# Designing a minibinder against dynein light chain roadblock

Target, dynein light chain roadblock: MVDVDETIKRIQSQKGVLGVLIMDVCGRPIRSTFDDESTAQYADRLHELCEKSRNVVKDLDQTNDLSFLRMRTKNNEIIIAPDRDYLIAVVSNKST

Starting binder: MKYITLSFSLEDDPEYTPAFSKKFVELHKSAKKLAKLLKKVFKDIDDSEEIELELSSPFFNYKVIIKDGNISVEIEE

A model of the two together, with the target as the first chain:
């Protein structure tokens, strides 16, 4: 049995992690360390970004697939990784 | 190590924007929406226009850099 809550606790305990969001493949939140309003907004934006990223990879080479997405801004980093039937998103402060 | 670099302006003339470049523009728009949400949620994220995306795949890694009104794409095998 996969312990989702234990996995979230482990990720959240890493230095700089601001939050963790787990979604299904349709972008519906399953688990979140954010409040409900932020969870809905993050899920929407993260799912959209993941879909656009998959489309870019597919258009460049249809035999390819997206393994993960990393977005970096000046102060933040977000990693989105598919894990079978889920998408796991980790929002962090950008490490120096 | 091999890579291919593509670059184009976000203020494109429609006649110079091939279909695949439009997908990168849409990717940029989605990334901007997420960046705005980060700024709203965490209150002190600066308003930098620099966004870096890494799209990792089994065959290629795509690094998309959005800076100073341009999109640059690096492809590494």
């Amino acid at each position: 049995m996969v312990d989702v809550d234990e996995t979230i606790k482990r990720i959240q305990s890493q230095k700089g992690v601001l939050g963790v969001l787990i979604m299904d493949v349709c972008g519906r939140p399953i688990r979140s360390t954010f409040d409900d309003e932020s969870t809905a907004q993050y899920a929407d934006r993260l799912h959209e970004l993941c879909e656009k990223s998959r489309n870019v990879v597919k258009d460049l080479d249809q035999t390819n697939d997206l393994s993960f997405l990393r977005m970096r801004t000046k102060n933040n980093e977000i990693i989105i990784a598919p894990d079978r039937d889920y998408l796991i998103a980790v929002v962090s402060n950008k490490s120096t | 190590m091999k890579y291919i670099t593509l670059s184009f302006s976000l203020e494109d003339d429609p006649e110079y924007t091939p279909a695949f470049s439009k997908k990168f523009v849409e990717l940029h728009k989605s990334a901007k929406k997420l960046a705005k949400l980060l700024k709203k949620v965490f209150k002190d994220i600066d308003d930098s226009e620099e966004i870096e995306l890494e799209l990792s795949s089994p065959f290629f890694n795509y690094k998309v850099i959005i800076k100073d009104g341009n999109i640059s794409v690096e492809i590494e095998e």

All structures and binding outcomes here were predicted by computer rather than measured.

## Step 1: Positions 59 and 71

The binder received lysine in place of Phe59 and valine in place of Ile71. Predicted affinity held level, and the starting design remained the parent sequence. Phe59, in a loop, had rested against the target's Asn64. Lysine kept that contact and added hydrogen bonds to target Thr63 and Asn64, suggesting that this polar patch did not need a ring. Position 71 made no lasting contact either way.

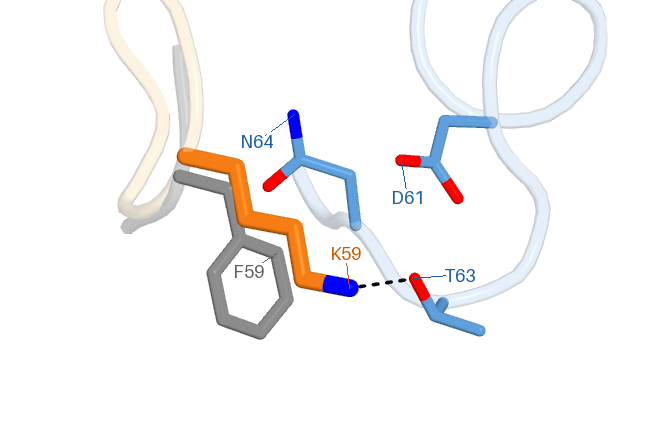
Lysine (orange) in place of binder Phe59 (gray), with target Asp61, Thr63 and Asn64 in blue. Throughout, dashed lines are the polar contacts of just the one model drawn; some don't hold up in repeat predictions, and the text doesn't count them.

## Step 2: Positions 34, 35, 52 and 53

Valine went in place of Leu34, methionine in place of Ala35, and aspartate in place of both Glu52 and Leu53. Predicted affinity fell steeply, with no reliable binding arrangement. Leu34, on the binder's helix, had reached target residues including Leu46, Met71 and Ile78, while Leu53, on its second strand, had met target Leu69 and Met71. Shortening one leucine and charging the other probably undermined this hydrophobic packing.

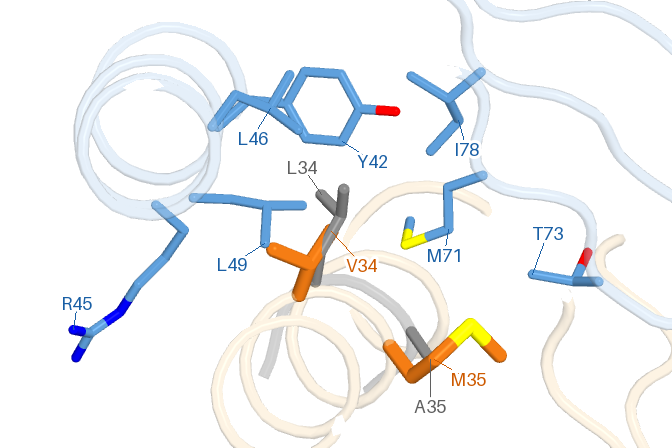
Valine in place of Leu34 and methionine in place of Ala35, with target Tyr42, Leu46, Met71 and Ile78.

## Step 3: Positions 42 and 45

With tyrosine in place of Phe42 and valine in place of Ile45, predicted affinity hardly moved, and neither was kept. The new ring still touched the target's Leu18 but no longer its Val91. Valine gave up only a glancing contact with target Asn75.

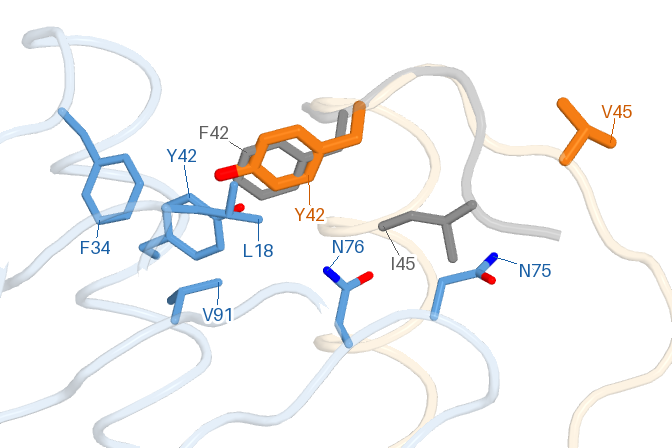
Tyrosine in place of Phe42 and valine in place of Ile45, with target Leu18, Asn75 and Val91.

## Step 4: Positions 19, 26, 41 and 56

This step put glycine in place of Ala19, lysine in place of Glu26, methionine in place of Val41 and valine in place of Ser56. Predicted affinity rose, and the variant became the parent sequence.

The binder shifted on the target. Position 26 traded a salt bridge with target Lys52 for a hydrogen bond to the backbone of target Asp59. Position 41 left target Tyr42, its longer side chain now lying against Arg45 and Leu49. The binder's Val56 kept serine's backbone pairing with target Ser67 and Phe68, and valine generally suits strands. Gly19 had no regular partner. No single substitution could be credited.

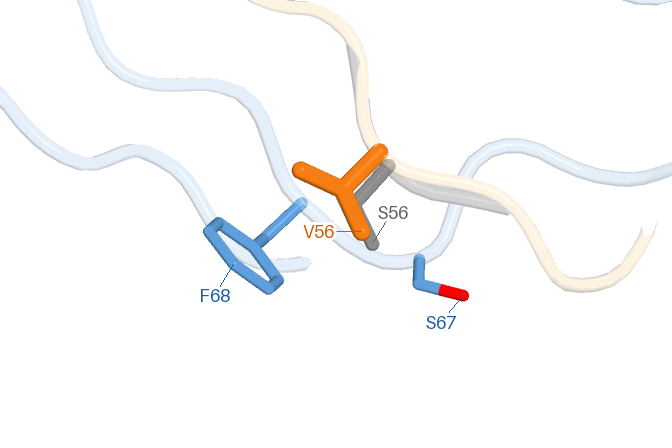
Valine in place of binder Ser56, with target Ser67 and Phe68.

## Step 5: Positions 27, 42, 46 and 62

Asparagine was tried in place of both Leu27 and Phe42, with lysine in place of Asp46 and phenylalanine in place of Tyr62. Predicted affinity fell sharply. Lys46 lost aspartate's hydrogen bond to target Thr73, and Asn42 lost the ring's packing against target Leu46 and Met71. Asn27 stayed beside target Leu60, and Phe62 kept tyrosine's partners. Which change mattered most was unclear.

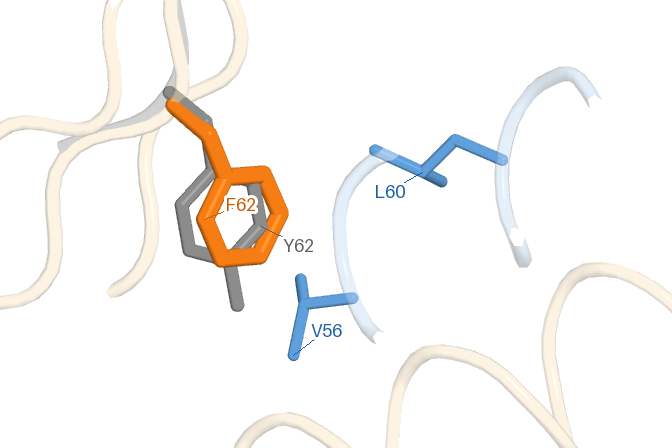
Phenylalanine in place of binder Tyr62, with target Val56 and Leu60.

## Step 6: Positions 50 and 53

Alanine in place of Glu50, together with isoleucine in place of Leu53, made predicted affinity fall. Loop position 50 only grazed the target before and after. Leu53 had touched the target's Leu49, Leu69 and Met71, but isoleucine reached only Leu49. Its branch near the backbone probably fitted less well, implying that shape mattered alongside hydrophobicity.

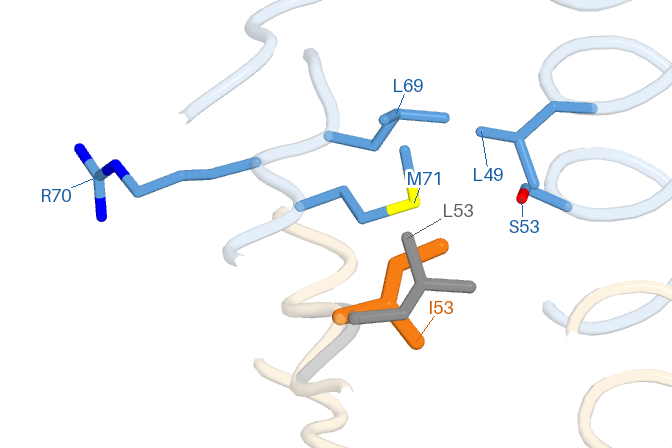
Isoleucine in place of binder Leu53, with target Leu49, Leu69 and Met71.

## Step 7: Positions 30 and 75

Next came asparagine in place of Ser30 and leucine in place of Ile75. Predicted affinity rose, and both entered the parent sequence. On the helix, Asn30 preserved serine's contact with target Val56 and added a hydrogen bond to target Asp59, an acid well suited to an amide donor. Position 75 merely lost a faint touch on target Leu60, so the new bond was the likelier explanation.

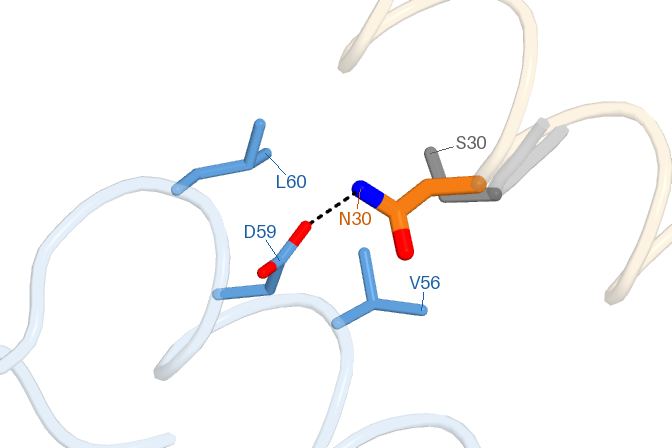
Asparagine in place of binder Ser30, with target Val56, Asp59 and Leu60.

## Step 8: Positions 27, 41, 53 and 58

The binder took proline in place of Leu27, phenylalanine in place of Met41, glycine in place of Leu53 and tyrosine in place of Pro58. A large fall in predicted affinity followed, and the complex could not be modelled with confidence. Proline tends to break helices, glycine removed the side chain that had met target Leu69 and Met71, and a rigid ring may have fitted poorly beside target Arg45 and Leu49.

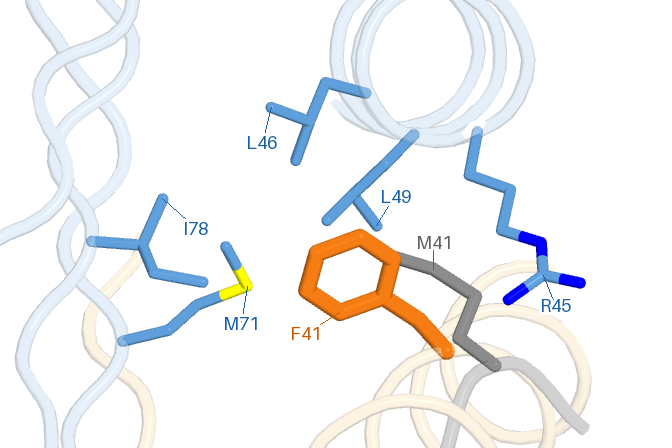
Phenylalanine in place of binder Met41, with target Arg45, Leu46, Leu49 and Met71.

## Step 9: Positions 37, 41, 42 and 55

Isoleucine went in place of Leu37, tyrosine in place of Met41, leucine in place of Phe42 and threonine in place of Leu55. Predicted affinity fell a long way, leaving no trustworthy docking. All four original residues had touched the target. Leu55, on the second strand, had nestled among target Ser53, Val56, Val57 and Leu66, a mostly nonpolar site that the smaller, more polar threonine would probably fill poorly.

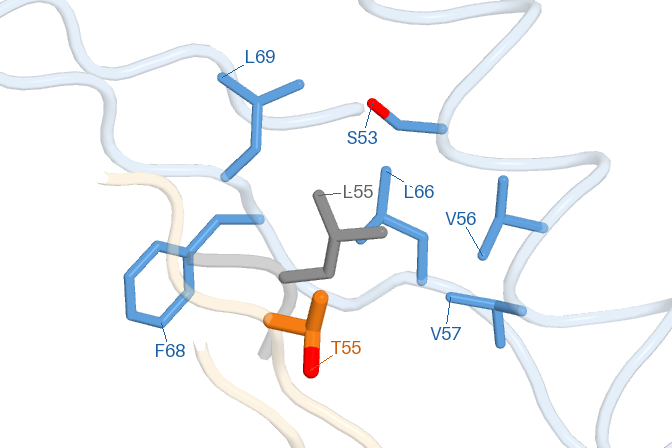
Threonine in place of binder Leu55, overlaid on the earlier pose, with target Ser53, Val56, Val57 and Leu66.

## Step 10: Positions 1 and 42

With asparagine in place of both Met1 and Phe42, predicted affinity rose, giving a new parent sequence. Position 1 had no stable target contact. Asn42 only brushed target Met71, where the ring had packed, while the binder's Met41 and Ile45 moved against that residue. Removing the ring may have made room for them. Asn42 had also appeared in step 5, so that fall probably depended on the accompanying substitutions.

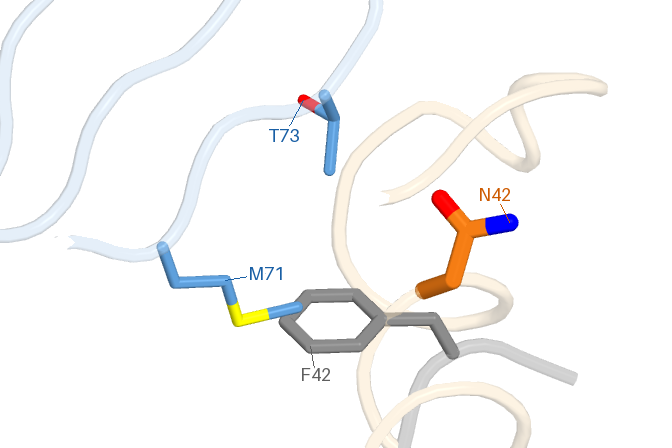
Asparagine in place of binder Phe42, with target Met71 and Thr73.

## Step 11: Positions 54 and 55

Glutamine in place of Glu54 was paired with lysine in place of Leu55. Predicted affinity fell heavily, and no dependable complex emerged. Glutamine lacked the charge behind Glu54's salt bridge to target Arg70, while lysine brought a charge to the site lined by target Val56, Val57 and Leu66. Either could have been costly.

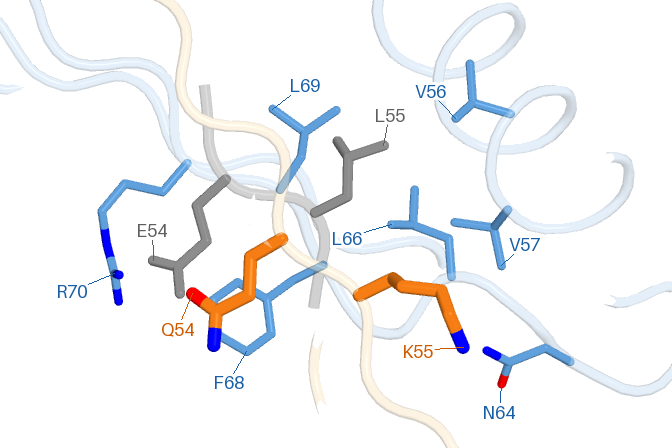
Glutamine in place of Glu54 and lysine in place of Leu55, overlaid on the earlier pose, with target Val56, Val57, Leu66 and Arg70.

## Step 12: Positions 10 and 59

Isoleucine in place of Leu10 and lysine in place of Phe59 left predicted affinity essentially unchanged, and the parent sequence stayed. Position 10 made no persistent contact. As in step 1, Lys59 held on to target Asn64 and hydrogen-bonded to Thr63 with no apparent benefit, perhaps because water competes for such bonds.

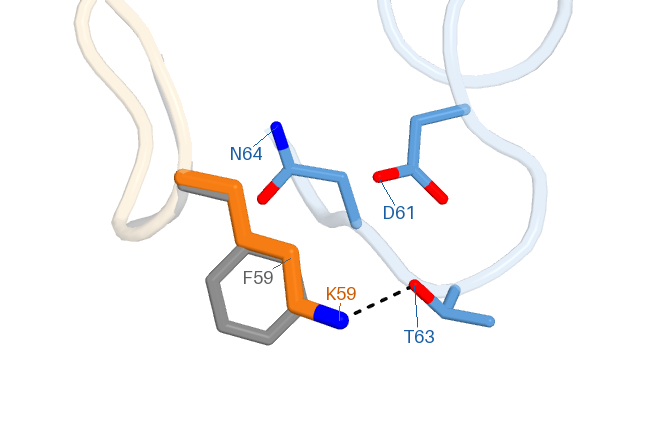
Lysine in place of binder Phe59, with target Asp61, Thr63 and Asn64.

## Step 13: Positions 41 and 55

The substitutions were glycine in place of Met41 and asparagine in place of Leu55. Predicted affinity fell markedly, and the binder's placement became uncertain. Glycine left no side chain to cover target Leu49 and Met71, and asparagine offered a polar amide where leucine had met target Val56, Val57 and Leu66. Two hydrophobic anchors had probably failed together.

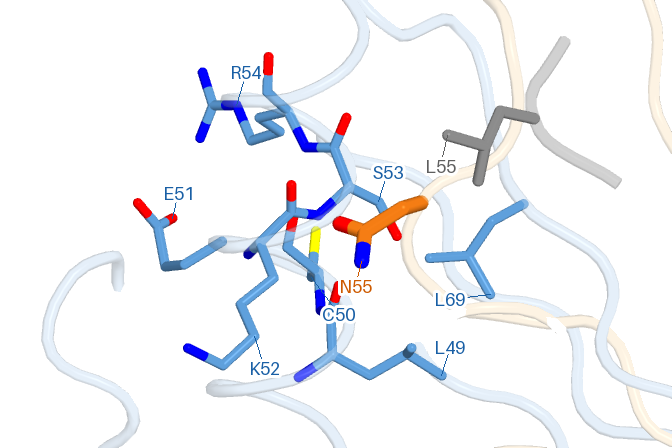
Asparagine in place of binder Leu55, overlaid on the earlier pose, with target Leu49, Lys52, Ser53 and Leu69.

## Step 14: Positions 50 and 55

Threonine in place of Glu50 and tyrosine in place of Leu55 brought a steep fall in predicted affinity, without a credible bound structure. Glu50 had only skimmed the target's Arg72 to Lys74, making position 55 the stronger suspect. Tyrosine may have been too bulky for leucine's site.

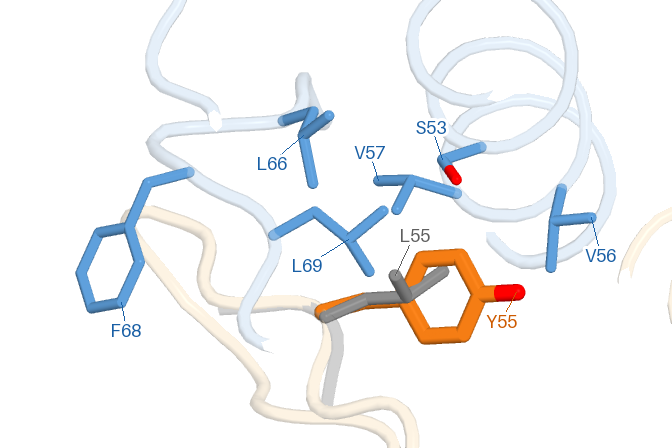
Tyrosine in place of binder Leu55, with target Ser53, Val56, Val57 and Leu66.

## Step 15: Positions 48, 52, 54 and 55

This step placed threonine in place of Ser48, leucine in place of Glu52, aspartate in place of Glu54 and glutamate in place of Leu55. Predicted affinity fell sharply. The binder's strand slid by about two residues: position 52 paired with target Arg70 instead of Arg72, and position 54 with target Ser67 and Phe68, losing its salt bridge. Glu55 hydrogen-bonded to target Asn64, as though its charge had been driven out of leucine's site.

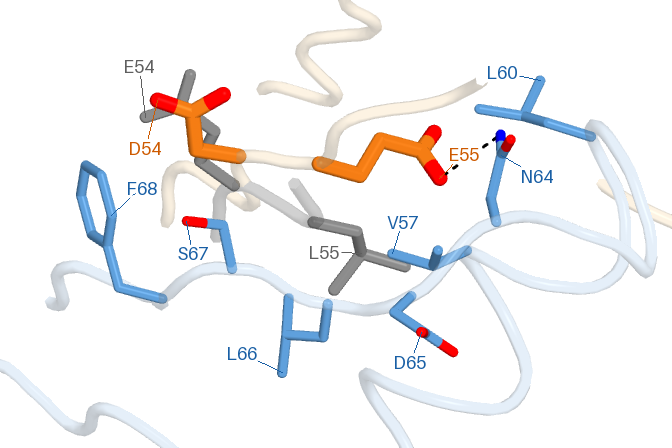
Aspartate in place of Glu54 and glutamate in place of Leu55, with the old binder overlaid on the new pose beside target Val57, Asn64, Ser67 and Phe68.

## Step 16: Positions 42, 45, 52 and 60

Arginine went in place of Asn42, alanine in place of Ile45, asparagine in place of Glu52 and histidine in place of Phe60. The fall in predicted affinity was large. Asn52 retained the backbone bond to target Arg72, but Arg42 found no partner and Ala45 lost contact with target Met71 and Asn76. His60 abandoned the ring's packing on target Val57 and Leu60, plausibly because histidine was too polar for that surface.

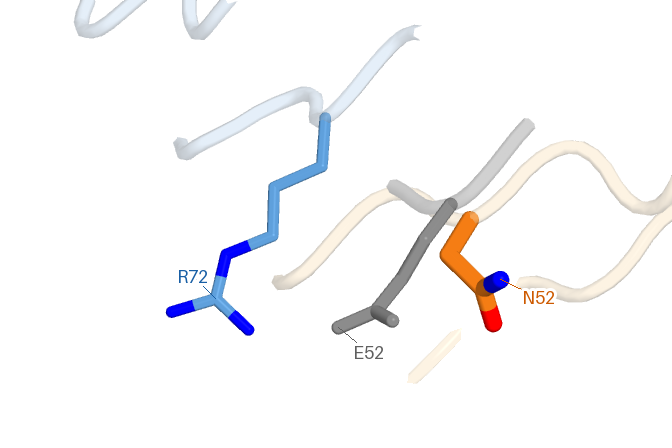
Asparagine in place of binder Glu52, with target Arg72.

## Step 17: Positions 27, 40, 44 and 45

The helix received valine in place of Leu27, histidine in place of Lys40, asparagine in place of Asp44 and glutamate in place of Ile45. Predicted affinity stayed about level, and none was retained. Losing Asp44's salt bridge to target Arg45 may have been offset by removing Lys40's repulsion from the same arginine. Val27 scarcely reached target Leu60 and Glu45 lost isoleucine's packing, so those contacts looked dispensable.

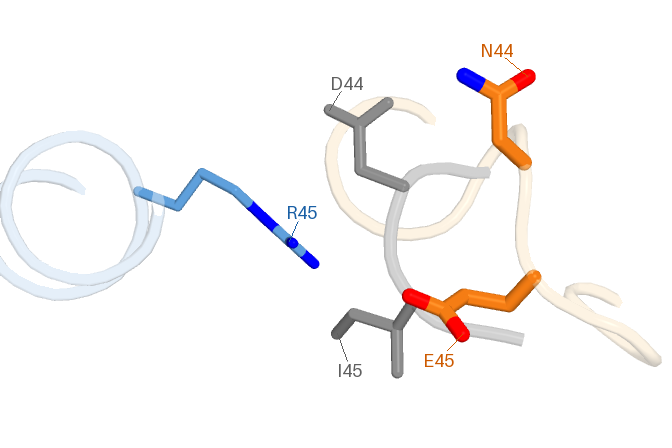
Asparagine in place of Asp44 and glutamate in place of Ile45, with the old binder overlaid on the new pose beside target Arg45.

## Step 18: Positions 26, 37, 40 and 55

Tyrosine was put in place of both Lys26 and Lys40, lysine in place of Leu37 and valine in place of Leu55. Predicted affinity fell. Tyr26 spread over target Val56, Asp59 and Leu60, while Tyr40 only grazed target Arg45. Lys37 gained a salt bridge with target Glu48 but lost contact with Leu49 and Lys52. Valine at 55 touched target Ser53 and Leu69 but missed Val56, Val57 and Leu66. The lost packing probably outweighed the gains.

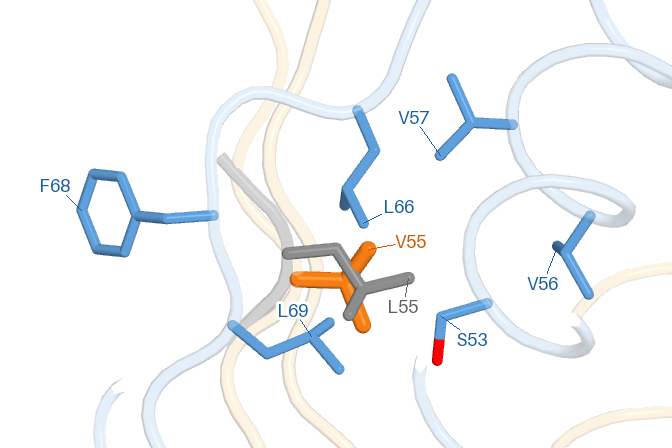
Valine in place of binder Leu55, with target Ser53, Val56, Val57, Leu66 and Leu69.

## What the predictions favor for this target

The best design was the parent sequence from step 10, which combined the substitutions of steps 4, 7 and 10. Its predicted affinity was far above that of the start, and its interface was modelled with confidence.

Final binder: NKYITLSFSLEDDPEYTPGFSKKFVKLHKNAKKLAKLLKKMNKDIDDSEEIELELVSPFFNYKVIIKDGNISVELEE

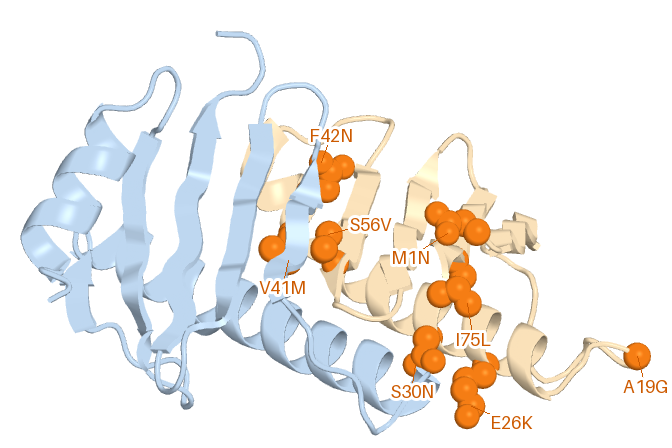
The final complex, with the target pale blue, the binder pale orange and side chains that differ from the start as orange spheres.

The predictions favored a binder strand whose positions 52, 54 and 56 paired through the backbone with the target's Ser67 to Arg72, with Glu54 forming a salt bridge to target Arg70. Between them, leucine was preferred at both 53 and 55, facing the target's Leu49, Leu69 and Met71 and its Val56, Val57 and Leu66, respectively. Every variant that replaced either leucine fared worse, though each also carried other substitutions.

Around that strand, the favored design used the binder's Leu34, Leu37, Met41 and Phe60 to cover the target's helical face from Leu49 to Leu60. Hydrogen-bond donors at 26 and 30 suited target Asp59, and a small polar residue suited 42. Position 59 accepted either phenylalanine or lysine. The predictions argued against charged, polar, shortened or oversized side chains at 53 and 55, and more tentatively against rings or glycine at 41 and proline within the helix.